# Editing an antibody Fv against bacterial ClpS

The target was bacterial ClpS, an adaptor that delivers substrates to the ATP-dependent Clp protease. The site combined a helical stretch, the turn after it and neighboring strands.

Target sequence: MAAVSLHRASSAGRPETIDSSRRDFGWRTILFNCDCHSFQQVAFQLVKAIRCDFQRGLALANVVHLTGSATVFKGSRERCEAVSEVLGAIGLRVTVDQ

Starting Fv: VH: QVQLQQSGPELVRPGASVKMSCKASGYTFIDDVVHWVKQRPGQALEWIGMINTKTRKTTLNQKFRGKATLNVDKSSNTAYMQLSSLTSEDSAVYYCARKDALLIYWGQGTTLTVSS VL: DIQMTQSPASLSASVGETVTITCRASENVYNFLTWYQQKQGKSPQLLVYNANDLAEGVPSRFSGSGSGTQFSLKINSLQPEDFGGYFCQHELSAPLTFGGGTKLEVK

This is the structural model for those sequences.
Amino acid sequence: MAAVSLHRASSAGRPETIDSSRRDFGWRTILFNCDCHSFQQVAFQLVKAIRCDFQRGLALANVVHLTGSATVFKGSRERCEAVSEVLGAIGLRVTVDQ
Amino acid sequence: QVQLQQSGPELVRPGASVKMSCKASGYTFIDDVVHWVKQRPGQALEWIGMINTKTRKTTLNQKFRGKATLNVDKSSNTAYMQLSSLTSEDSAVYYCARKDALLIYWGQGTTLTVSS
Amino acid sequence: DIQMTQSPASLSASVGETVTITCRASENVYNFLTWYQQKQGKSPQLLVYNANDLAEGVPSRFSGSGSGTQFSLKINSLQPEDFGGYFCQHELSAPLTFGGGTKLEVK
């Protein structure tokens, strides 16, 4: 298997390094519920962070309220952390994980 | 090891009330939401409502307004649901489910039988 | 309230076959759609969240797809442990309604 600048490379020959690029977009940004902001404030911040339309932002805010959290963005680590910084700027609780 | 332990089976008469519990152990949820779900034999799951364990704010399916009351005891990490004015239509298995982030845990269910 | 129409209600299949279960929402629920497996006498178990994300520990032969109002759960190469009940649920707004369920039985 190629890909891979794998630490778990297969055997004899040295393959091309593909696998690290595949892991770059498996990251996610998770927004947690809080009682610190209105639905509109959260939705507006989501529009800024992930460039969705306002109705999508409201839908996400409502899901976070009803289920405790939601994945609001998936992508590279760098992009997920950028989203996290924008959401965190108004005190929203946010995590980035893979 | 995370576990949601629900209270045991109940056999009650029509017109009575019952209170069932859902206790979490092995994990302390930070800002979780506890959902309650009804399942009559051979039927689909039916969402009753939810309670936020931090704020105690509840949201109920309108079908269950006046039937179900949700509460939580933060000190014991236990959620409660009371069902009132019981009829045979209330005979079912009742589940709690607790969510924090993408983690979801289901209790084992409480069987309620309402009979004369 | 958003209605979830799940089909088929029952399905007979053999080990090794590939099956697909569908859910239709009466309104746009974006990707806020969850699939559960439920064995008889047991509580539900999460399979898929956000329409197409596999829960931890779920075999890769399961996959979810769809968005908006049309969703599918596909099970490739059925195994004996896959027989049982399957439910979808939307989580967009209260009430968080479930589909009517699919009973997957061995042929």

Residues are numbered sequentially along each chain, without an antibody numbering scheme. Every structure and binding outcome here was computed, and none was measured.

At the start, the light-chain loops lay along the target helix from Arg56 to Val63. Heavy-chain loops met target His65, Leu66 and Thr67 and reached the strand residues Arg28, Ile30 and Phe32. Each trial was compared with the parent sequence, meaning the best design up to that point.

## Trial 1: light-chain E91D

According to the prediction, the light-chain E91D variant bound worse than the parent sequence. Glu91, in CDR-L3, had rested against target Thr67. Aspartate kept the charge on a shorter side chain, perhaps a poorer fit there, but the variant could not be placed reliably. Glu91 stayed.

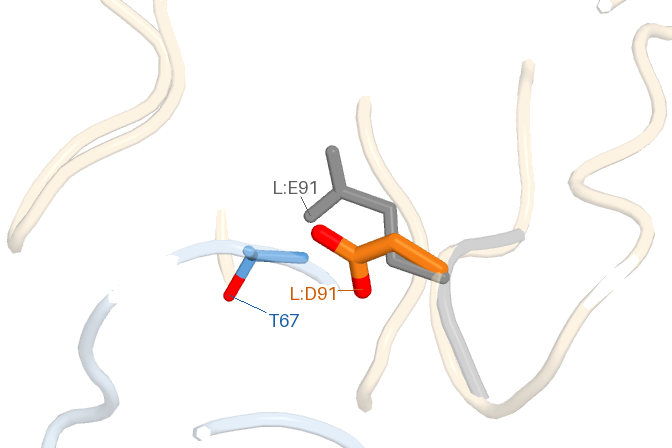
Light-chain E91D overlaid on the earlier pose near target Thr67, with the old side chain gray, the new one orange and target residues blue. Each close-up shows one of several predicted models, with close polar atoms joined by dashes; the text counts only contacts that most of the models share.

## Trial 2: light-chain E91L

The predicted effect of light-chain E91L was a large improvement in binding. Leucine kept the contact with target Thr67, and light-chain Ala94 gained one with target Leu66. A nonpolar side chain could plausibly meet the threonine's methyl group without the cost of stripping water from a carboxylate. This variant became the parent sequence.

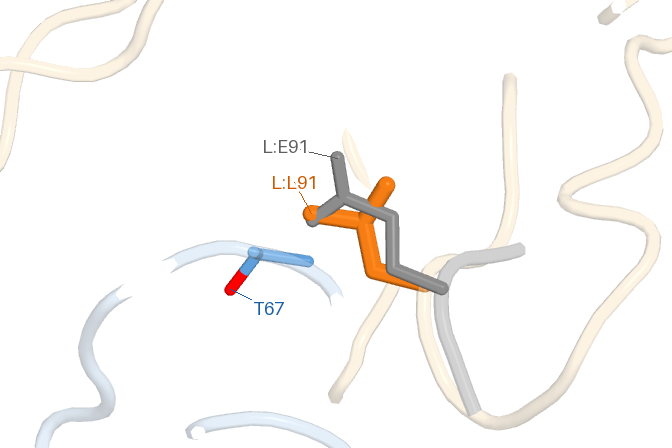
Light-chain E91L beside target Thr67.

## Trial 3: light-chain F32L

When light-chain F32L was introduced, predicted binding declined sharply. The CDR-L1 phenylalanine had covered target Arg56, Ala59, Leu60 and Val63, and its replacement gave no dependable binding model. Leucine is also hydrophobic, so the ring's breadth and flat shape probably mattered. The edit was dropped.

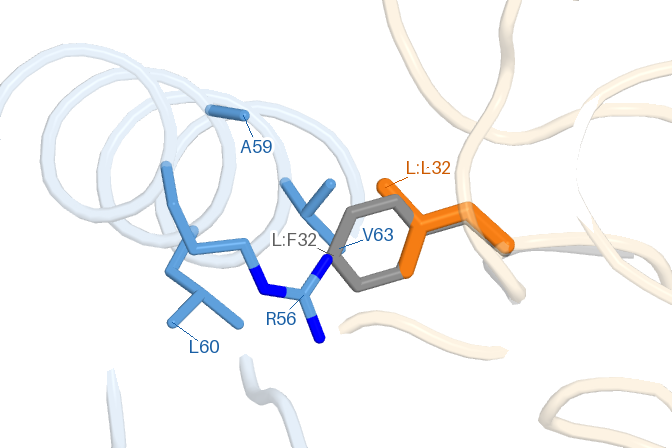
Light-chain F32L overlaid on the earlier pose, with target Arg56, Ala59, Leu60 and Val63.

## Trial 4: light-chain L96N

The light-chain L96N variant was predicted to bind far worse than the parent sequence. Leu96 had only grazed target Leu66 and Thr67, and the variant's placement was uncertain. Such light contact did not explain the loss, though leucine may have supported CDR-L3 or the pairing of the antibody chains. Leu96 was retained.

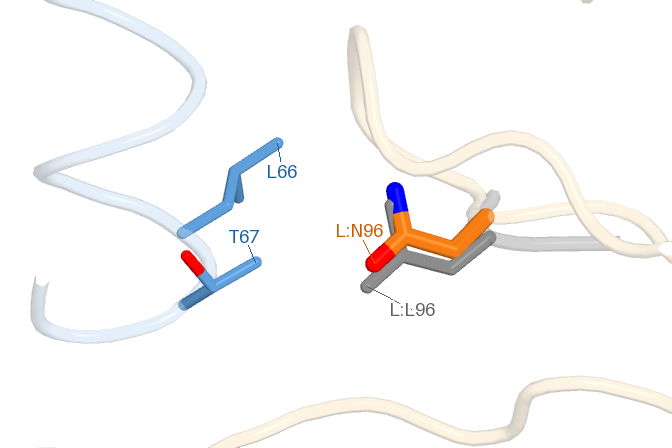
Light-chain L96N near target Leu66 and Thr67.

## Trial 5: light-chain L92F

Light-chain L92F greatly reduced predicted binding. Like leucine, phenylalanine touched target Ala59 and made a backbone hydrogen bond to target Asn62, and light-chain Asn31 gained a bond to target Arg56.

However, heavy-chain His35 lost its hydrogen bond to the target Leu66 backbone, heavy-chain Ala101 lost its backbone bond to target Ser69, and light-chain Ala94 left target Leu66. The bulkier ring may have nudged the Fv out of register. The edit was discarded.

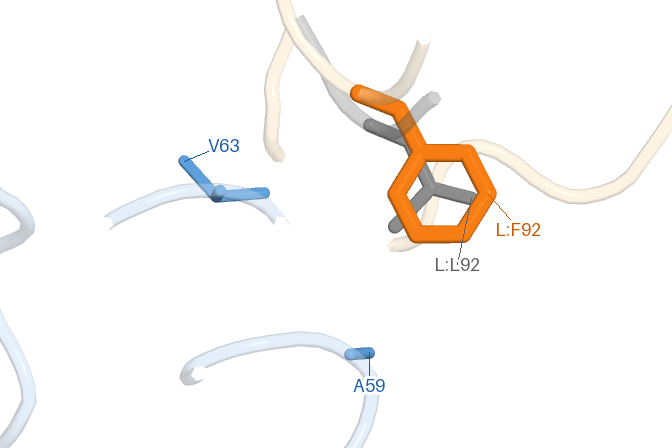
Light-chain L92F with target Ala59 and Val63.

## Trial 6: heavy-chain I30L and light-chain A94L

When heavy-chain I30L and light-chain A94L were introduced together, predicted binding fell steeply. Heavy-chain Ile30 had contacted target Phe32, and light-chain Ala94 had contacted target Leu66. No reliable arrangement emerged for the variant. Altered branching at 30 or extra bulk at 94 could have been responsible, and neither edit was kept.

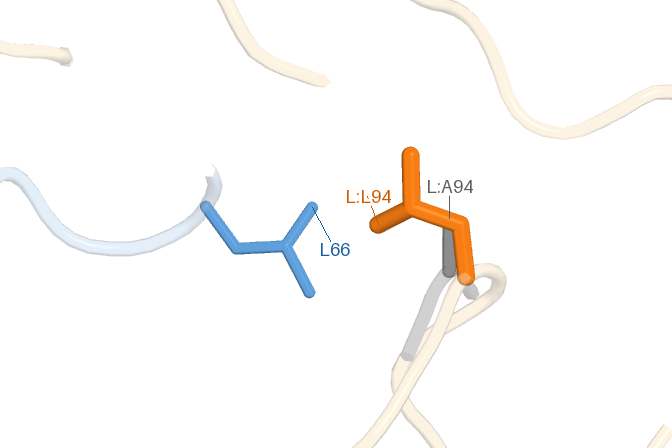
Light-chain A94L beside target Leu66.

## Trial 7: light-chain L91R

According to the prediction, the light-chain L91R variant bound far worse than the parent sequence. Leucine's contact with target Thr67 gave way to an unresolved binding mode. With glutamate, aspartate and arginine all trailing leucine, the position appeared to prefer a nonpolar side chain to either charge. Leu91 remained.

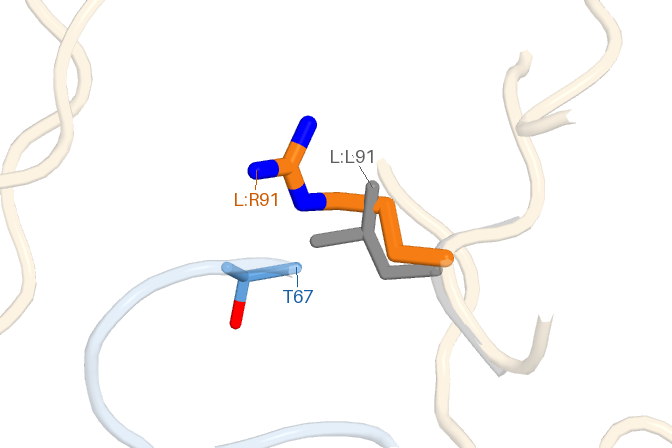
Light-chain L91R beside target Thr67.

## Trial 8: heavy-chain T59W and light-chain N50I

The combined effect of heavy-chain T59W and light-chain N50I was weaker predicted binding. The Fv adopted a different pose, with heavy-chain position 59 moving from target Leu66 to Thr67. Light-chain position 50 traded a hydrogen bond to target Thr71 for contact with target Leu58 and Ala59. Isoleucine cannot make that bond and tryptophan needs much more room, so either could have driven the shift. Both were dropped.

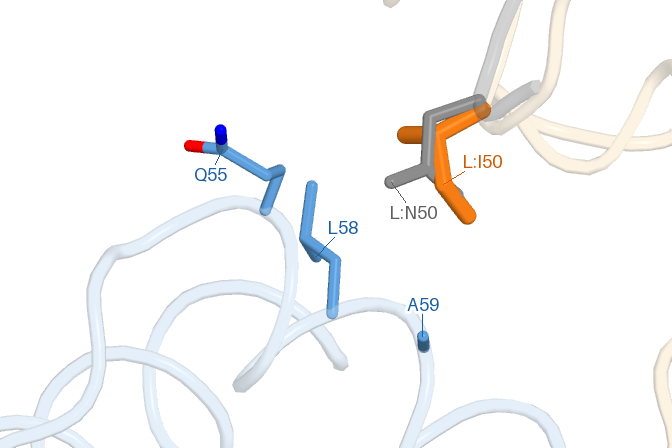
Light-chain N50I with target Gln55, Leu58 and Ala59, the old binder overlaid on the new pose.

## Trial 9: heavy-chain D31S and T55S

When heavy-chain D31S and T55S were introduced, predicted binding improved. In CDR-H1, Asp31 had touched target Phe32 and Gly68, whereas Ser31 touched only Gly68. In CDR-H2, Thr55 had just brushed target Asp35, whereas Ser55 hydrogen-bonded to it. Removing a charge beside an aromatic ring could have helped, as could the new bond, but the contributions were not separable. Both edits entered the parent sequence.

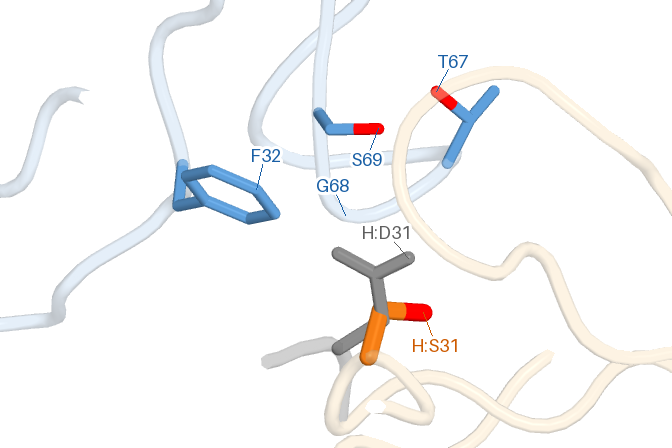
Heavy-chain D31S with target Phe32, Thr67, Gly68 and Ser69.

## Trial 10: heavy-chain D32Y and V33H

The variant carrying heavy-chain D32Y and V33H was predicted to bind far worse. Asp32 had lightly touched target Asn33, and Val33 had sat against target Thr67. The new complex was too uncertain to interpret, although adding rings at adjacent positions may have crowded the target's turn. Neither edit was carried forward.

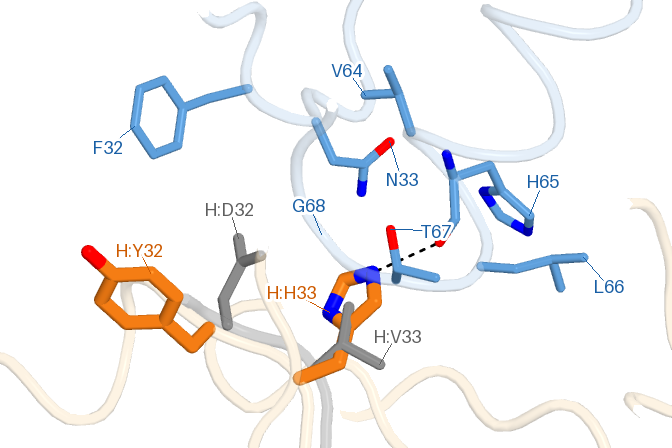
Heavy-chain D32Y and V33H with target Phe32, Asn33 and Val64 through Gly68.

## Trial 11: light-chain F32W and S93T

Together, light-chain F32W and S93T greatly reduced predicted binding. Tryptophan kept the contacts with target Leu60 and Val63 but lost Ala59. Thr93, like serine, only skimmed target Asn62 and Leu66, while light-chain Tyr49 gained a hydrogen bond to target Arg28. A poorer fit of the larger ring was plausible, but an effect of Thr93 could not be excluded. The parent sequence stood.

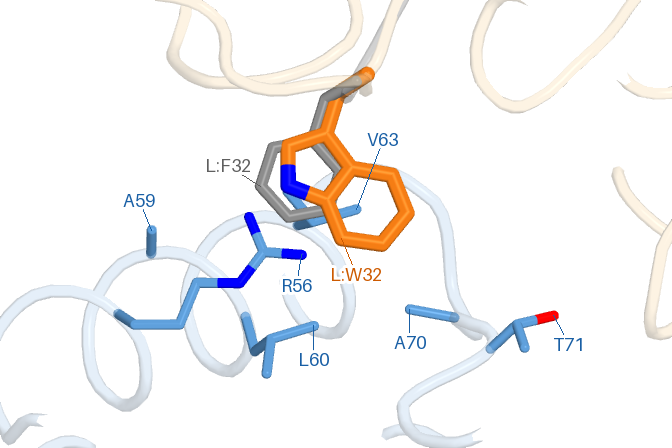
Light-chain F32W with target Arg56, Ala59, Leu60, Val63, Ala70 and Thr71.

## Trial 12: heavy-chain F29S

When heavy-chain F29S was introduced, predicted binding improved. Phe29 had made no consistent target contact, and serine only brushed target Phe32 and Arg93, so the benefit was probably indirect.

Heavy-chain Ser31 gained a hydrogen bond to the target Thr67 backbone, and heavy-chain Val33 and Leu102 gained contacts with target Leu66 and Ala70, respectively. Heavy-chain Lys54 no longer sat near the like-charged target Arg93. In exchange, heavy-chain Met50 left target His65 and heavy-chain Thr59 left target Leu66. Removing the ring may have let CDR-H1 settle differently. The edit joined the parent sequence.

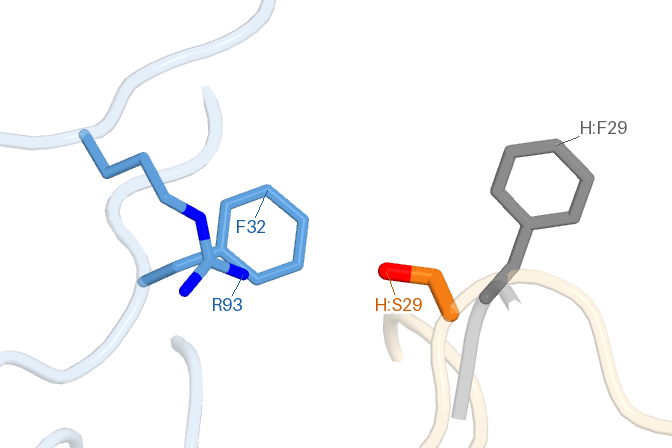
Heavy-chain F29S near target Phe32 and Arg93.

## Trial 13: heavy-chain S31D and light-chain Y30I

According to the prediction, the variant with heavy-chain S31D and light-chain Y30I bound far worse. Asp31 gave up serine's bond to the target Thr67 backbone, instead touching target Phe32 and Gly68 and hydrogen-bonding to target Ser69. Heavy-chain Ala101 gained contacts with target Ile30 and Phe32, but heavy-chain Val33 and Leu102 lost their recent gains.

Light-chain Ile30 scarcely reached target Arg56 and Ala59, which tyrosine had covered, and light-chain Phe32 also lost Ala59. Either the restored charge or the thinner coverage of the helix could have outweighed the new bonds. Both edits were dropped.

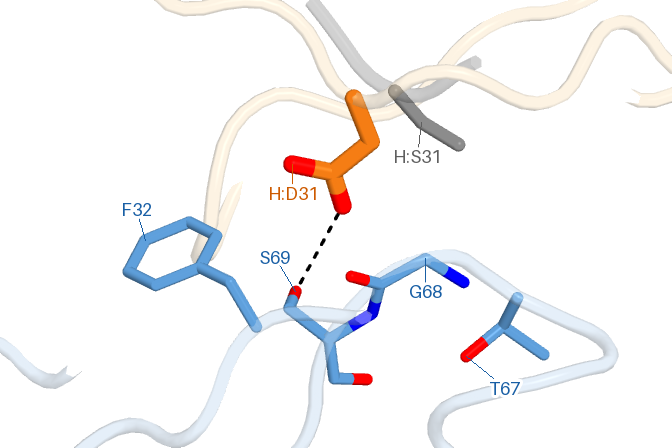
Heavy-chain S31D with target Phe32, Thr67, Gly68 and Ser69.

## Trial 14: heavy-chain S31A and light-chain F32L

The predicted effect of heavy-chain S31A with light-chain F32L was a large loss of binding, and no trustworthy pose was found. The edits removed the hydroxyl that had bonded to the target Thr67 backbone and the ring over target Ala59, Leu60 and Val63. F32L alone had already been very damaging, so this said little about alanine. Neither was kept.

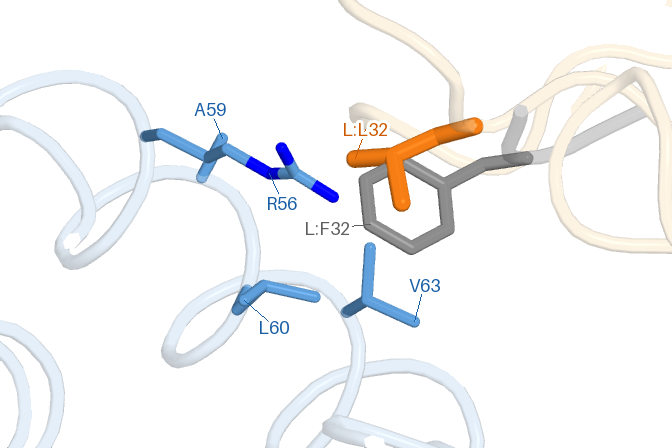
Light-chain F32L with target Arg56, Ala59, Leu60 and Val63.

## Trial 15: heavy-chain S31N

When heavy-chain S31N was introduced, predicted binding held roughly steady. Asparagine touched target Gly68 instead of bonding to the Thr67 backbone. Heavy-chain Val33 lost target Leu66, but heavy-chain Thr59 and light-chain Ala94 regained it, and heavy-chain Met50 returned to target His65. Serine's bond therefore seemed replaceable, though with no gain, Ser31 stayed.

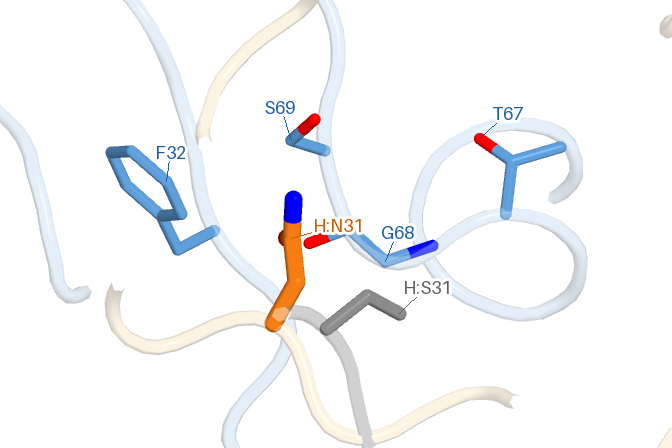
Heavy-chain S31N with target Phe32, Thr67, Gly68 and Ser69.

## Trial 16: heavy-chain M50I

The heavy-chain M50I variant was predicted to bind about as well as the parent sequence. Both side chains lay against target Leu66, suggesting that either hydrophobic shape sufficed. Met50 was retained.

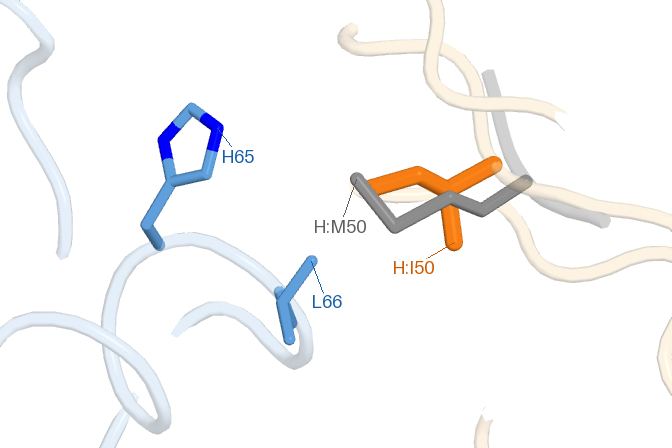
Heavy-chain M50I with target His65 and Leu66.

## The final design

The best design was the one from trial 12, carrying light-chain E91L and heavy-chain F29S, D31S and T55S. It was predicted to bind far better than the starting Fv, with a confidently modeled interface.

Final Fv: VH: QVQLQQSGPELVRPGASVKMSCKASGYTSISDVVHWVKQRPGQALEWIGMINTKSRKTTLNQKFRGKATLNVDKSSNTAYMQLSSLTSEDSAVYYCARKDALLIYWGQGTTLTVSS VL: DIQMTQSPASLSASVGETVTITCRASENVYNFLTWYQQKQGKSPQLLVYNANDLAEGVPSRFSGSGSGTQFSLKINSLQPEDFGGYFCQHLLSAPLTFGGGTKLEVK

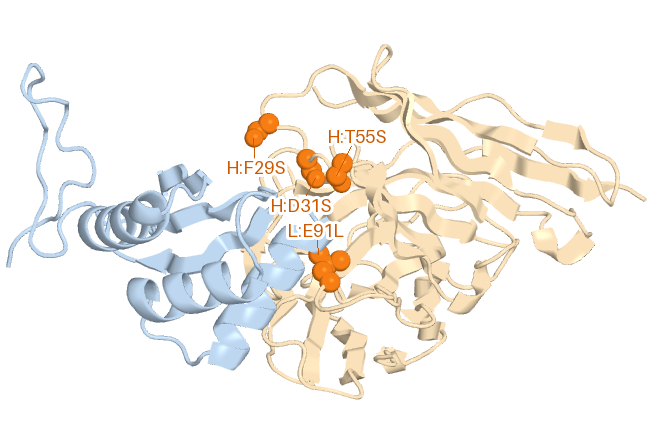
The final complex, with the target pale blue, the binder pale orange and side chains that differ from the start as orange spheres.

## What this target wants from a binder

Along the target helix, the predictions favored phenylalanine at light-chain 32, over Ala59, Leu60 and Val63, and leucine at light-chain 92. Light-chain Tyr30 covered target Arg56 and Ala59, although it was never edited alone.

Around target Leu66 and Thr67, they favored modest nonpolar side chains: leucine at light-chain 91 and 96, and methionine or isoleucine at heavy-chain 50. In CDR-H1, serine beat phenylalanine at 29, and neutral, polar serine or asparagine both suited 31.

The final model also held hydrogen bonds from heavy-chain His35 to the target Leu66 backbone, and from heavy-chain Lys99 and Ala101 to the target Thr67–Ser69 turn. Heavy-chain Leu102 covered target Arg28, Ile30 and Ala70. Light-chain Tyr49 and Asn50 bonded to target Arg28 and Thr71, respectively, and light-chain Asp53 formed a salt bridge with target Lys74. None of these positions was tested individually.

The predictions argued against charge at light-chain 91, leucine at light-chain 32, phenylalanine at light-chain 92 and asparagine at light-chain 96. Added bulk near target Leu66 and Thr67 also looked risky, though that evidence came mostly from paired edits.